The target is an HTH marR-type domain-containing protein: MEGPGNGAGRMWLIQQRIDSEIGDSGLTRLSWMAAAHVEDSPGLTIGDLAGRLEVGRATAGQLVDRMVQGGWVERWASPDDRRAQIVTATPKARAMLEELAPRQSALEDEILQDLSADERRILLALLERIRARLGR

The starting binder is a nanobody, numbered sequentially along its chain: EVQLVESGGGVVQPGGSLRLSCAASGFTIKYYYMAWYRQAAGIERELIASIATNGDIYYVDSVKGRFTISRDNSENTMYLQMNSLRAEDTGLYYCARYRFALGLFYYWGQGTLVTVSS

In silico complex, binder last:
Amino acid sequence: MEGPGNGAGRMWLIQQRIDSEIGDSGLTRLSWMAAAHVEDSPGLTIGDLAGRLEVGRATAGQLVDRMVQGGWVERWASPDDRRAQIVTATPKARAMLEELAPRQSALEDEILQDLSADERRILLALLERIRARLGR
Amino acid sequence: EVQLVESGGGVVQPGGSLRLSCAASGFTIKYYYMAWYRQAAGIERELIASIATNGDIYYVDSVKGRFTISRDNSENTMYLQMNSLRAEDTGLYYCARYRFALGLFYYWGQGTLVTVSS
Repeated sequence: MEGPGNGAGRMWLIQQRIDSEIGDSGLTRLSWMAAAHVEDSPGLTIGDLAGRLEVGRATAGQLVDRMVQGGWVERWASPDDRRAQIVTATPKARAMLEELAPRQSALEDEILQDLSADERRILLALLERIRARLGR
Repeated sequence: EVQLVESGGGVVQPGGSLRLSCAASGFTIKYYYMAWYRQAAGIERELIASIATNGDIYYVDSVKGRFTISRDNSENTMYLQMNSLRAEDTGLYYCARYRFALGLFYYWGQGTLVTVSS
């Protein structure tokens, strides 16, 4: 039996909490996620980033343009494909991600607070199996 | 620049001990869920031990009582003390940084090799 409050309500609350925690940082939630992905995976193309953010390529391109104008990222021609652009984080973005890390940490603790250590391990193991199947 | 660099691997006899280090740079380790994974030849990586942002520690059953995860925030380094090593502990050991908000994506170190052989 499925209720509208199980999955949908939890996802909305996560989005709302992320927005709340980064509101004064100079980054939107989508920009924060982009900067975090670029930091965690150096050499991402704009196409890869679009996939990570689950947005269209045009949307990712527009986001990257705004982030370049804000000094958060730089784009470069890919050494492997000159038609592709890769995105790298600037020192400004890395400093802001570090400034936000305590808030991120607190949010993750709050979201996971009802899970035991064993339950957190199981969740991560299941996510890892999914990630491995998808080749990520 | 974000980096994770594992060290401390080597060849050791059964029953021996090793201490692995994961030196982090470019971020503050205590704000992230950190973990040790192990990969034996031909097998997928498996979670061995983790330390959550709130300090909660987890171990897989096969290493409980033998392995100890810890972190030293002043050195920005995570450790795995491995005692009473067995042949089945042989593998490549990775440290990993995880942001739960990013779902399926981990930042991985390069790995350090542990070989337990007589």

None of these binders has been made or tested; their structures and binding effects are all computed predictions.

In the binder, Tyr58 of CDR2 lies against target Asp118 and hydrogen-bonds to Arg121, while Tyr106 of CDR3 grazes target Leu124, Glu128 and Arg131. What do Tyr58Ile and Tyr106Pro do together?

They are predicted to be helpful, and this variant becomes the incumbent, the design on which further replacements are made. Ile58 rests against target Arg120 and Arg121 without the hydrogen bond, and Pro106 remains marginal. Proline may steady the loop, but neither replacement can be credited alone.

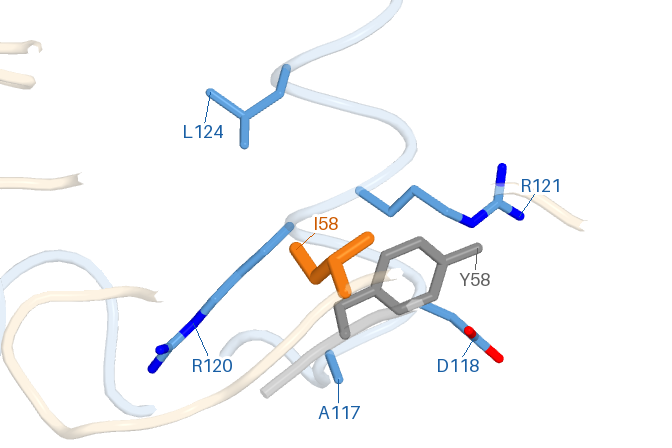
Tyr58Ile near target Asp118, Arg120 and Arg121, with the old side chain gray, the new one orange and target residues blue. These views use one predicted model apiece and draw its polar contacts as dashes; the text goes by what most predictions agree on, which may be fewer bonds.

Binder Tyr33 in CDR1 touches target Leu112, and Leu102 in CDR3 sits among target Trp32, Met33, Ala36 and His37. How does Tyr33Trp with Leu102Gln fare?

The pair is predicted to be harmful and is dropped. Trp33 adds target Leu124, while Gln102 hydrogen-bonds to target His37 but loses Met33. A polar amide may suit this largely nonpolar patch poorly, though the bulkier tryptophan could share the blame.

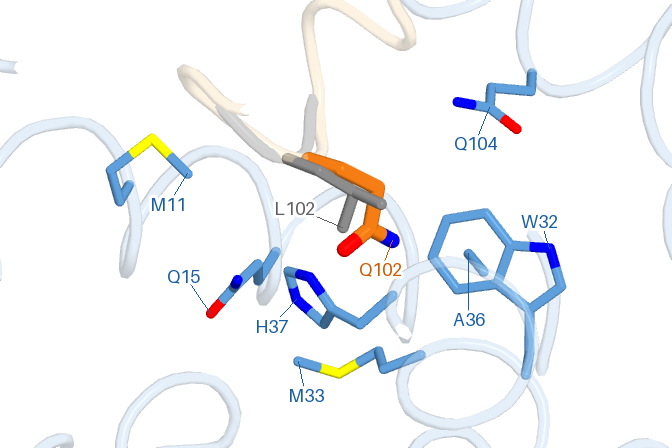
Leu102Gln beside target Trp32, Met33, Ala36 and His37.

The binder's CDR2 residue Thr53 touches target Ser105 and hydrogen-bonds to Asp109; its CDR3 residue Leu104 meets target Leu127, Glu128 and Arg131. What follows from Thr53Lys and Leu104Ile?

The predicted effect is harmful, so the incumbent stays. Lys53 forms a salt bridge with target Asp109 and a hydrogen bond to Ser105, but Ile104 loses target Glu128, and binder Phe100 and Phe105 lose some packing. The new polar links perhaps fail to repay a poorer CDR3 fit.

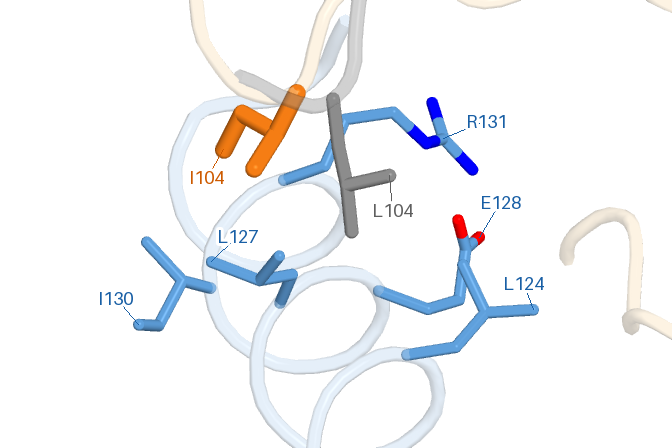
Leu104Ile with target Leu127, Glu128 and Arg131.

Binder Tyr59 in CDR2 only brushes target Arg121, whereas Phe105 in CDR3 contacts target His37, Arg52 and Arg136. What about Tyr59His with Phe105His?

This variant is predicted to be harmless but no improvement, and is not kept. His59 has no lasting contact, while His105 loses target His37, keeps both arginines and hydrogen-bonds to Arg52. Another flat ring seems able to do much of phenylalanine's job.

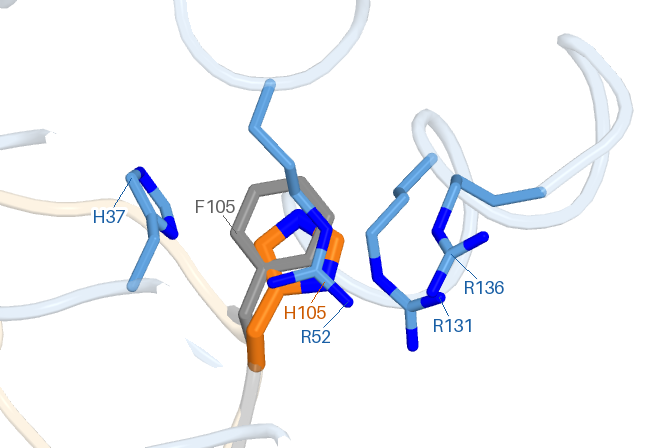
Phe105His among target His37, Arg52 and Arg136.

Binder Ile58 leans on target Arg120 and Arg121, and binder Leu104 on target Leu127, Glu128 and Arg131. Where do Ile58Arg and Leu104Gln lead?

They are predicted to be very harmful and are discarded. Both positions lose their partners, with Arg58 touching target Ala117 and Gln104 touching target His37 instead. Repulsion among arginines and lost nonpolar packing are plausible causes that this variant cannot separate.

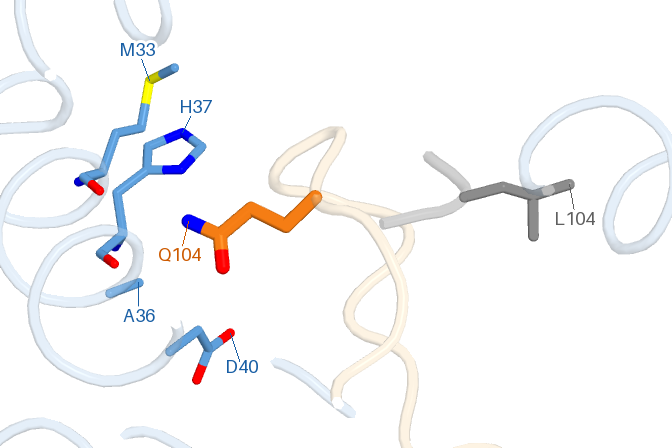
Leu104Gln near target Met33, Ala36, His37 and Asp40, with the old binder laid onto the new pose.

In CDR1, binder Thr28 makes hydrogen bonds to target Glu98, including through its backbone. What does Thr28His change?

Very little: it is predicted to be harmless, and the incumbent keeps threonine. His28 preserves the bonds to Glu98, suggesting that either polar side chain serves.

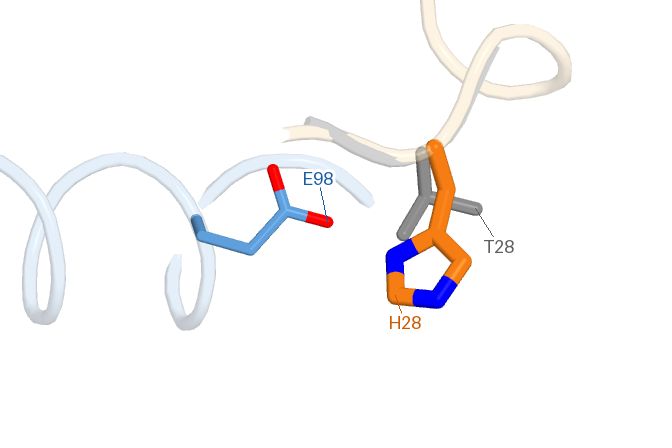
Thr28His next to target Glu98.

The binder's Tyr31, also in CDR1, covers target Ala101, Pro102 and Ser105. How does Tyr31Asn turn out?

This single replacement is predicted to be very harmful and is rejected. Asn31 retains target Ala101 and Pro102 but misses Ser105, and binder Ala101 stops packing against target Glu108. A small amide probably cannot supply the broad surface of the ring.

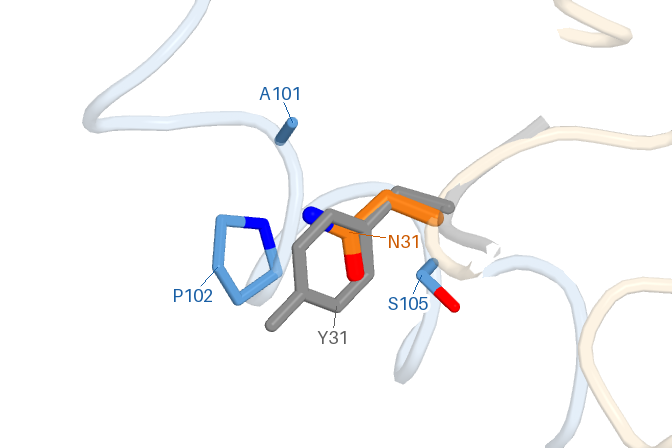
Tyr31Asn facing target Ala101, Pro102 and Ser105.

Within CDR3, binder Ala101 touches target Glu108 and makes a backbone hydrogen bond to it, while binder Pro106 skims target Asp40 and Arg131. What comes of Ala101Leu with Pro106Gly?

The combination is predicted to be harmful, leaving the incumbent in place. Leu101 adds target Trp32 and Leu107, and Gly106 just grazes target Asp40. The contacts do not explain the setback; glycine may make the loop too flexible.

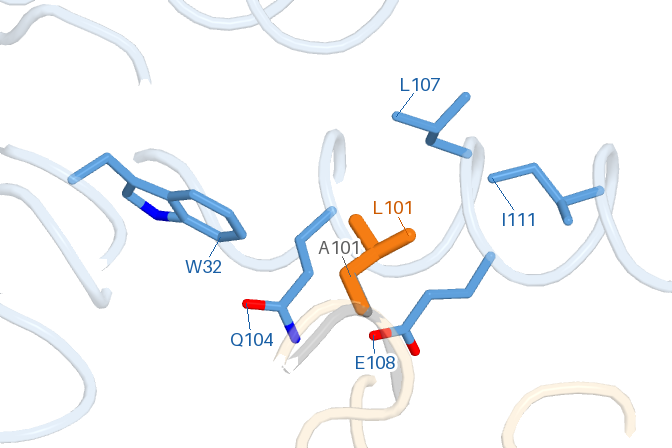
Ala101Leu near target Trp32, Leu107 and Glu108.

Binder Tyr33 meets target Leu112, Tyr59 brushes target Arg121, and Phe105 lies against target His37, Arg52 and Arg136. What happens with Tyr33Ala, Tyr59Trp and Phe105Leu?

Together they are predicted to be harmful, and none is retained. Ala33 has no stable contact, Trp59 stays peripheral, and Leu105 trades its partners for target Arg131. Binder Arg97 and Arg99 also lose polar links, so the cost may extend beyond the replaced positions.

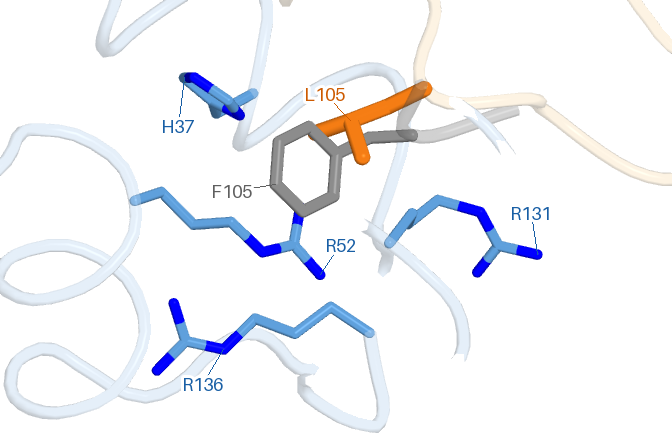
Phe105Leu amid target His37, Arg52, Arg131 and Arg136.

Binder Gly103 in CDR3 has no consistent contact with the target. What is the effect of Gly103Phe?

It is predicted to be helpful and gives a new incumbent. Phe103 lies against target Leu127 and makes a backbone hydrogen bond to Arg131, while contacts elsewhere are both gained and lost. The ring likely covers nonpolar surface that glycine leaves unused.

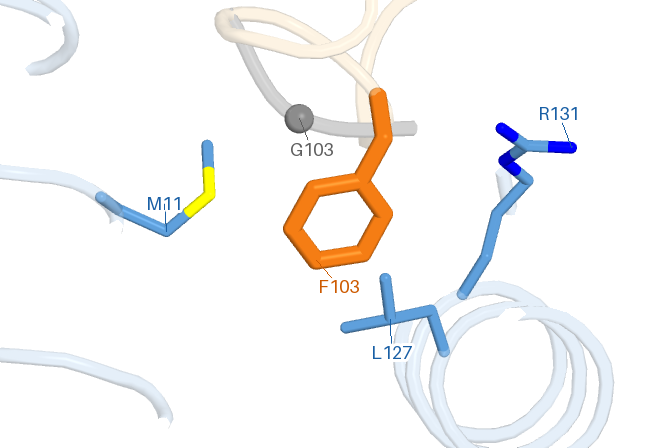
Gly103Phe with target Met11, Leu127 and Arg131.

Binder Ala101 now has a backbone hydrogen bond to target Glu108, Leu104 touches target Arg131 and Leu134, and Phe105 meets target His37, Arg52 and Arg136. How do Ala101Leu, Leu104Gly and Phe105Tyr compare?

The trio is predicted to be helpful, and all three enter the incumbent. Leu101 reaches target Ile18, Trp32, Gln104 and Leu107. Gly104 makes a backbone hydrogen bond to target Arg131, and Tyr105 rests on target Arg52 and Arg131. Added nonpolar packing may contribute, but Leu101 also appears in the unsuccessful pairing with Gly106, so its value may depend on the surrounding loop.

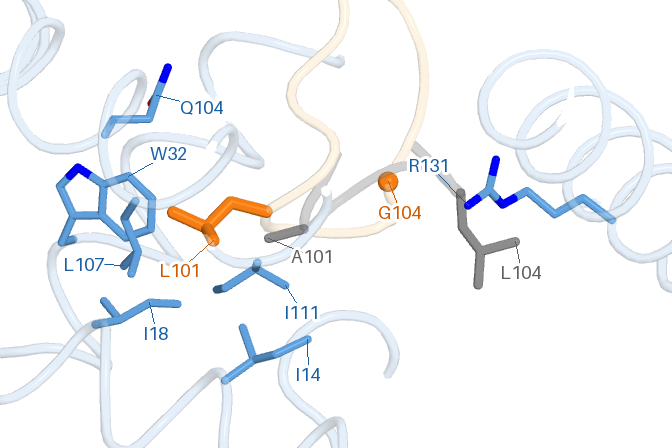
Ala101Leu and Leu104Gly with target Ile18, Trp32, Leu107 and Arg131.

With binder Tyr105 lying against target Arg52 and Arg131, what does Tyr105Asp do?

It is predicted to be very harmful, so tyrosine stays. Despite its opposite charge, Asp105 scarcely reaches either arginine, and binder Arg99 loses its hydrogen bond to the backbone of target Ala36. These arginines appear to favor a broad ring to lie against over a short carboxylate.

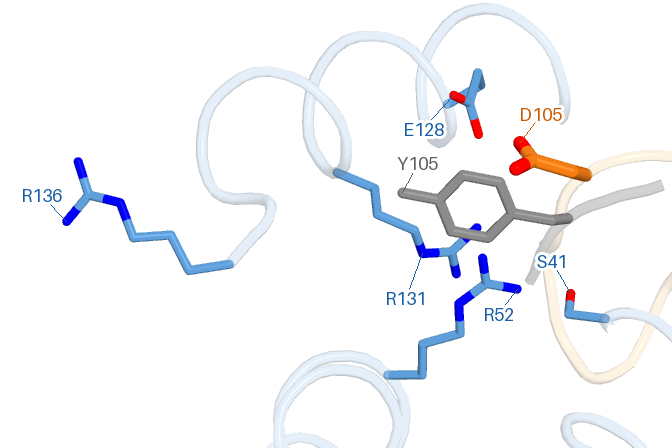
Tyr105Asp near target Arg52 and Arg131.

In CDR3, binder Phe100 contacts target Glu108, Leu112, Arg120, Leu123 and Leu124, with a backbone hydrogen bond to Glu108. Binder Leu102 contacts target Trp32, Met33, Ala36 and His37. What results from Phe100Lys with Leu102Gly?

A harmful effect is predicted, and the incumbent stands. The binder shifts on the target, Lys100 merely grazes target Gln104 and Glu108, and Gly102 makes a backbone hydrogen bond to target Arg131. Removing two hydrophobic anchors is the likely cost, though their shares are unknown.

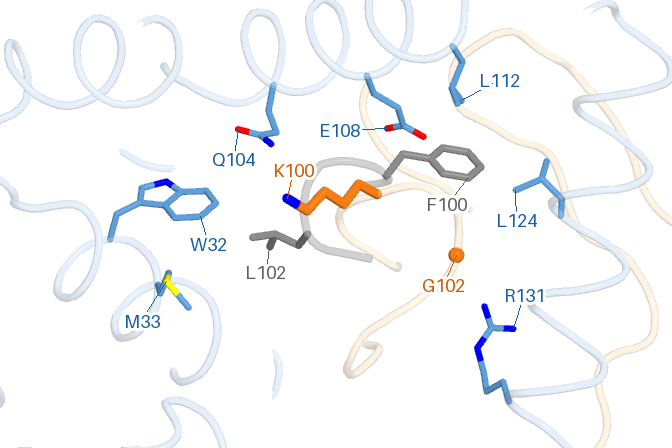
Phe100Lys and Leu102Gly with target Trp32, Glu108, Leu112 and Arg131.

Binder Tyr31 spans target Ala101, Pro102 and Ser105, and binder Phe100 occupies the patch around target Leu112, Leu123 and Leu124. How does Tyr31Gln with Phe100His perform?

This variant is predicted to be very harmful and is set aside. Gln31 misses target Ser105, as asparagine does, and His100 leaves the leucines for target Trp32 and Gln104. Binder Arg99 loses hydrogen bonds too. Both positions probably prefer a larger, less polar side chain.

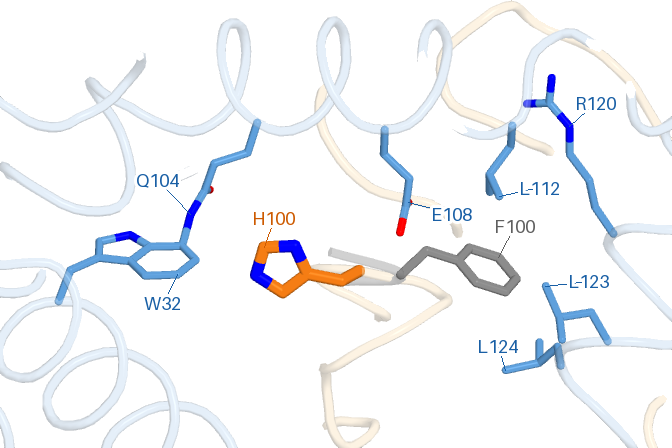
Phe100His among target Trp32, Gln104, Leu112, Leu123 and Leu124.

At the end of CDR3, binder Tyr107 rests on target Asp40 and Pro42. What does Tyr107Lys bring?

The replacement is predicted to be harmful and is not adopted. Lys107 keeps target Asp40 and hydrogen-bonds to the backbone of Glu39, but loses Pro42. Binder Phe103 also parts from target Met11 and Ile14, suggesting that the tyrosine helps seat the wider loop.

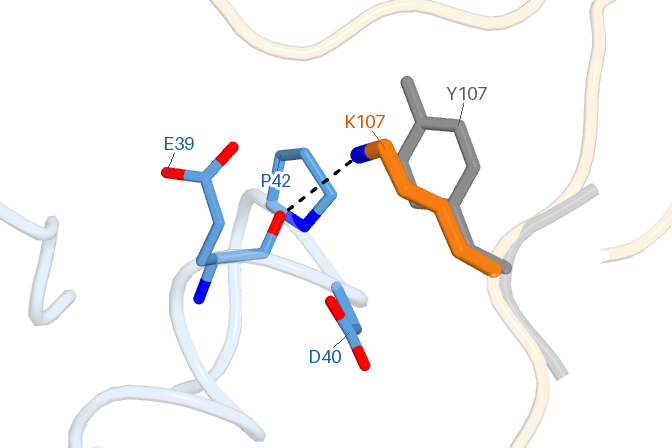
Tyr107Lys beside target Glu39, Asp40 and Pro42.

The best design overall carries Tyr58Ile, Ala101Leu, Gly103Phe, Leu104Gly, Phe105Tyr and Tyr106Pro. Its interface is modelled with confidence, and it is predicted to be far better than the starting nanobody.

Its sequence is: EVQLVESGGGVVQPGGSLRLSCAASGFTIKYYYMAWYRQAAGIERELIASIATNGDIIYVDSVKGRFTISRDNSENTMYLQMNSLRAEDTGLYYCARYRFLLFGYPYWGQGTLVTVSS

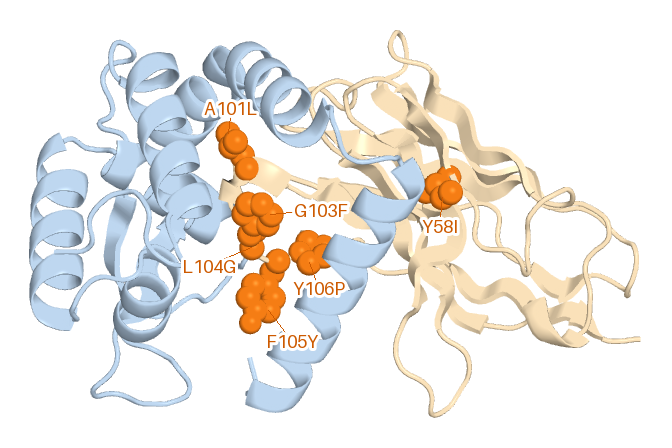
The whole final complex, with the target pale blue, the binder pale orange and side chains that differ from the start as orange spheres.

Against this target, the predictions favor a CDR3 with a large hydrophobic center. Binder Phe100 covers target Leu112, Leu123 and Leu124; Leu101 and Leu102 flank target Trp32; and Phe103 reaches target Met11, Ile14 and Leu127. Aromatic rings are also favored at binder position 31 over target Pro102 and Ser105, at 105 against target arginines, and at 107 beside target Pro42. Binder Ile58, Gly104 and Pro106, like Leu101, are supported only as parts of combinations.

Polar contacts surround this core. Binder Arg97 and Arg99, never replaced here, form salt bridges with target Glu39 and Asp40. Binder Thr53 hydrogen-bonds to target Asp109, and either threonine or histidine at binder position 28 engages target Glu98. The predictions argue against exchanging the contact rings for small polar side chains, making the hydrophobic center polar, or giving up packing for a charge simply because the opposite charge lies nearby.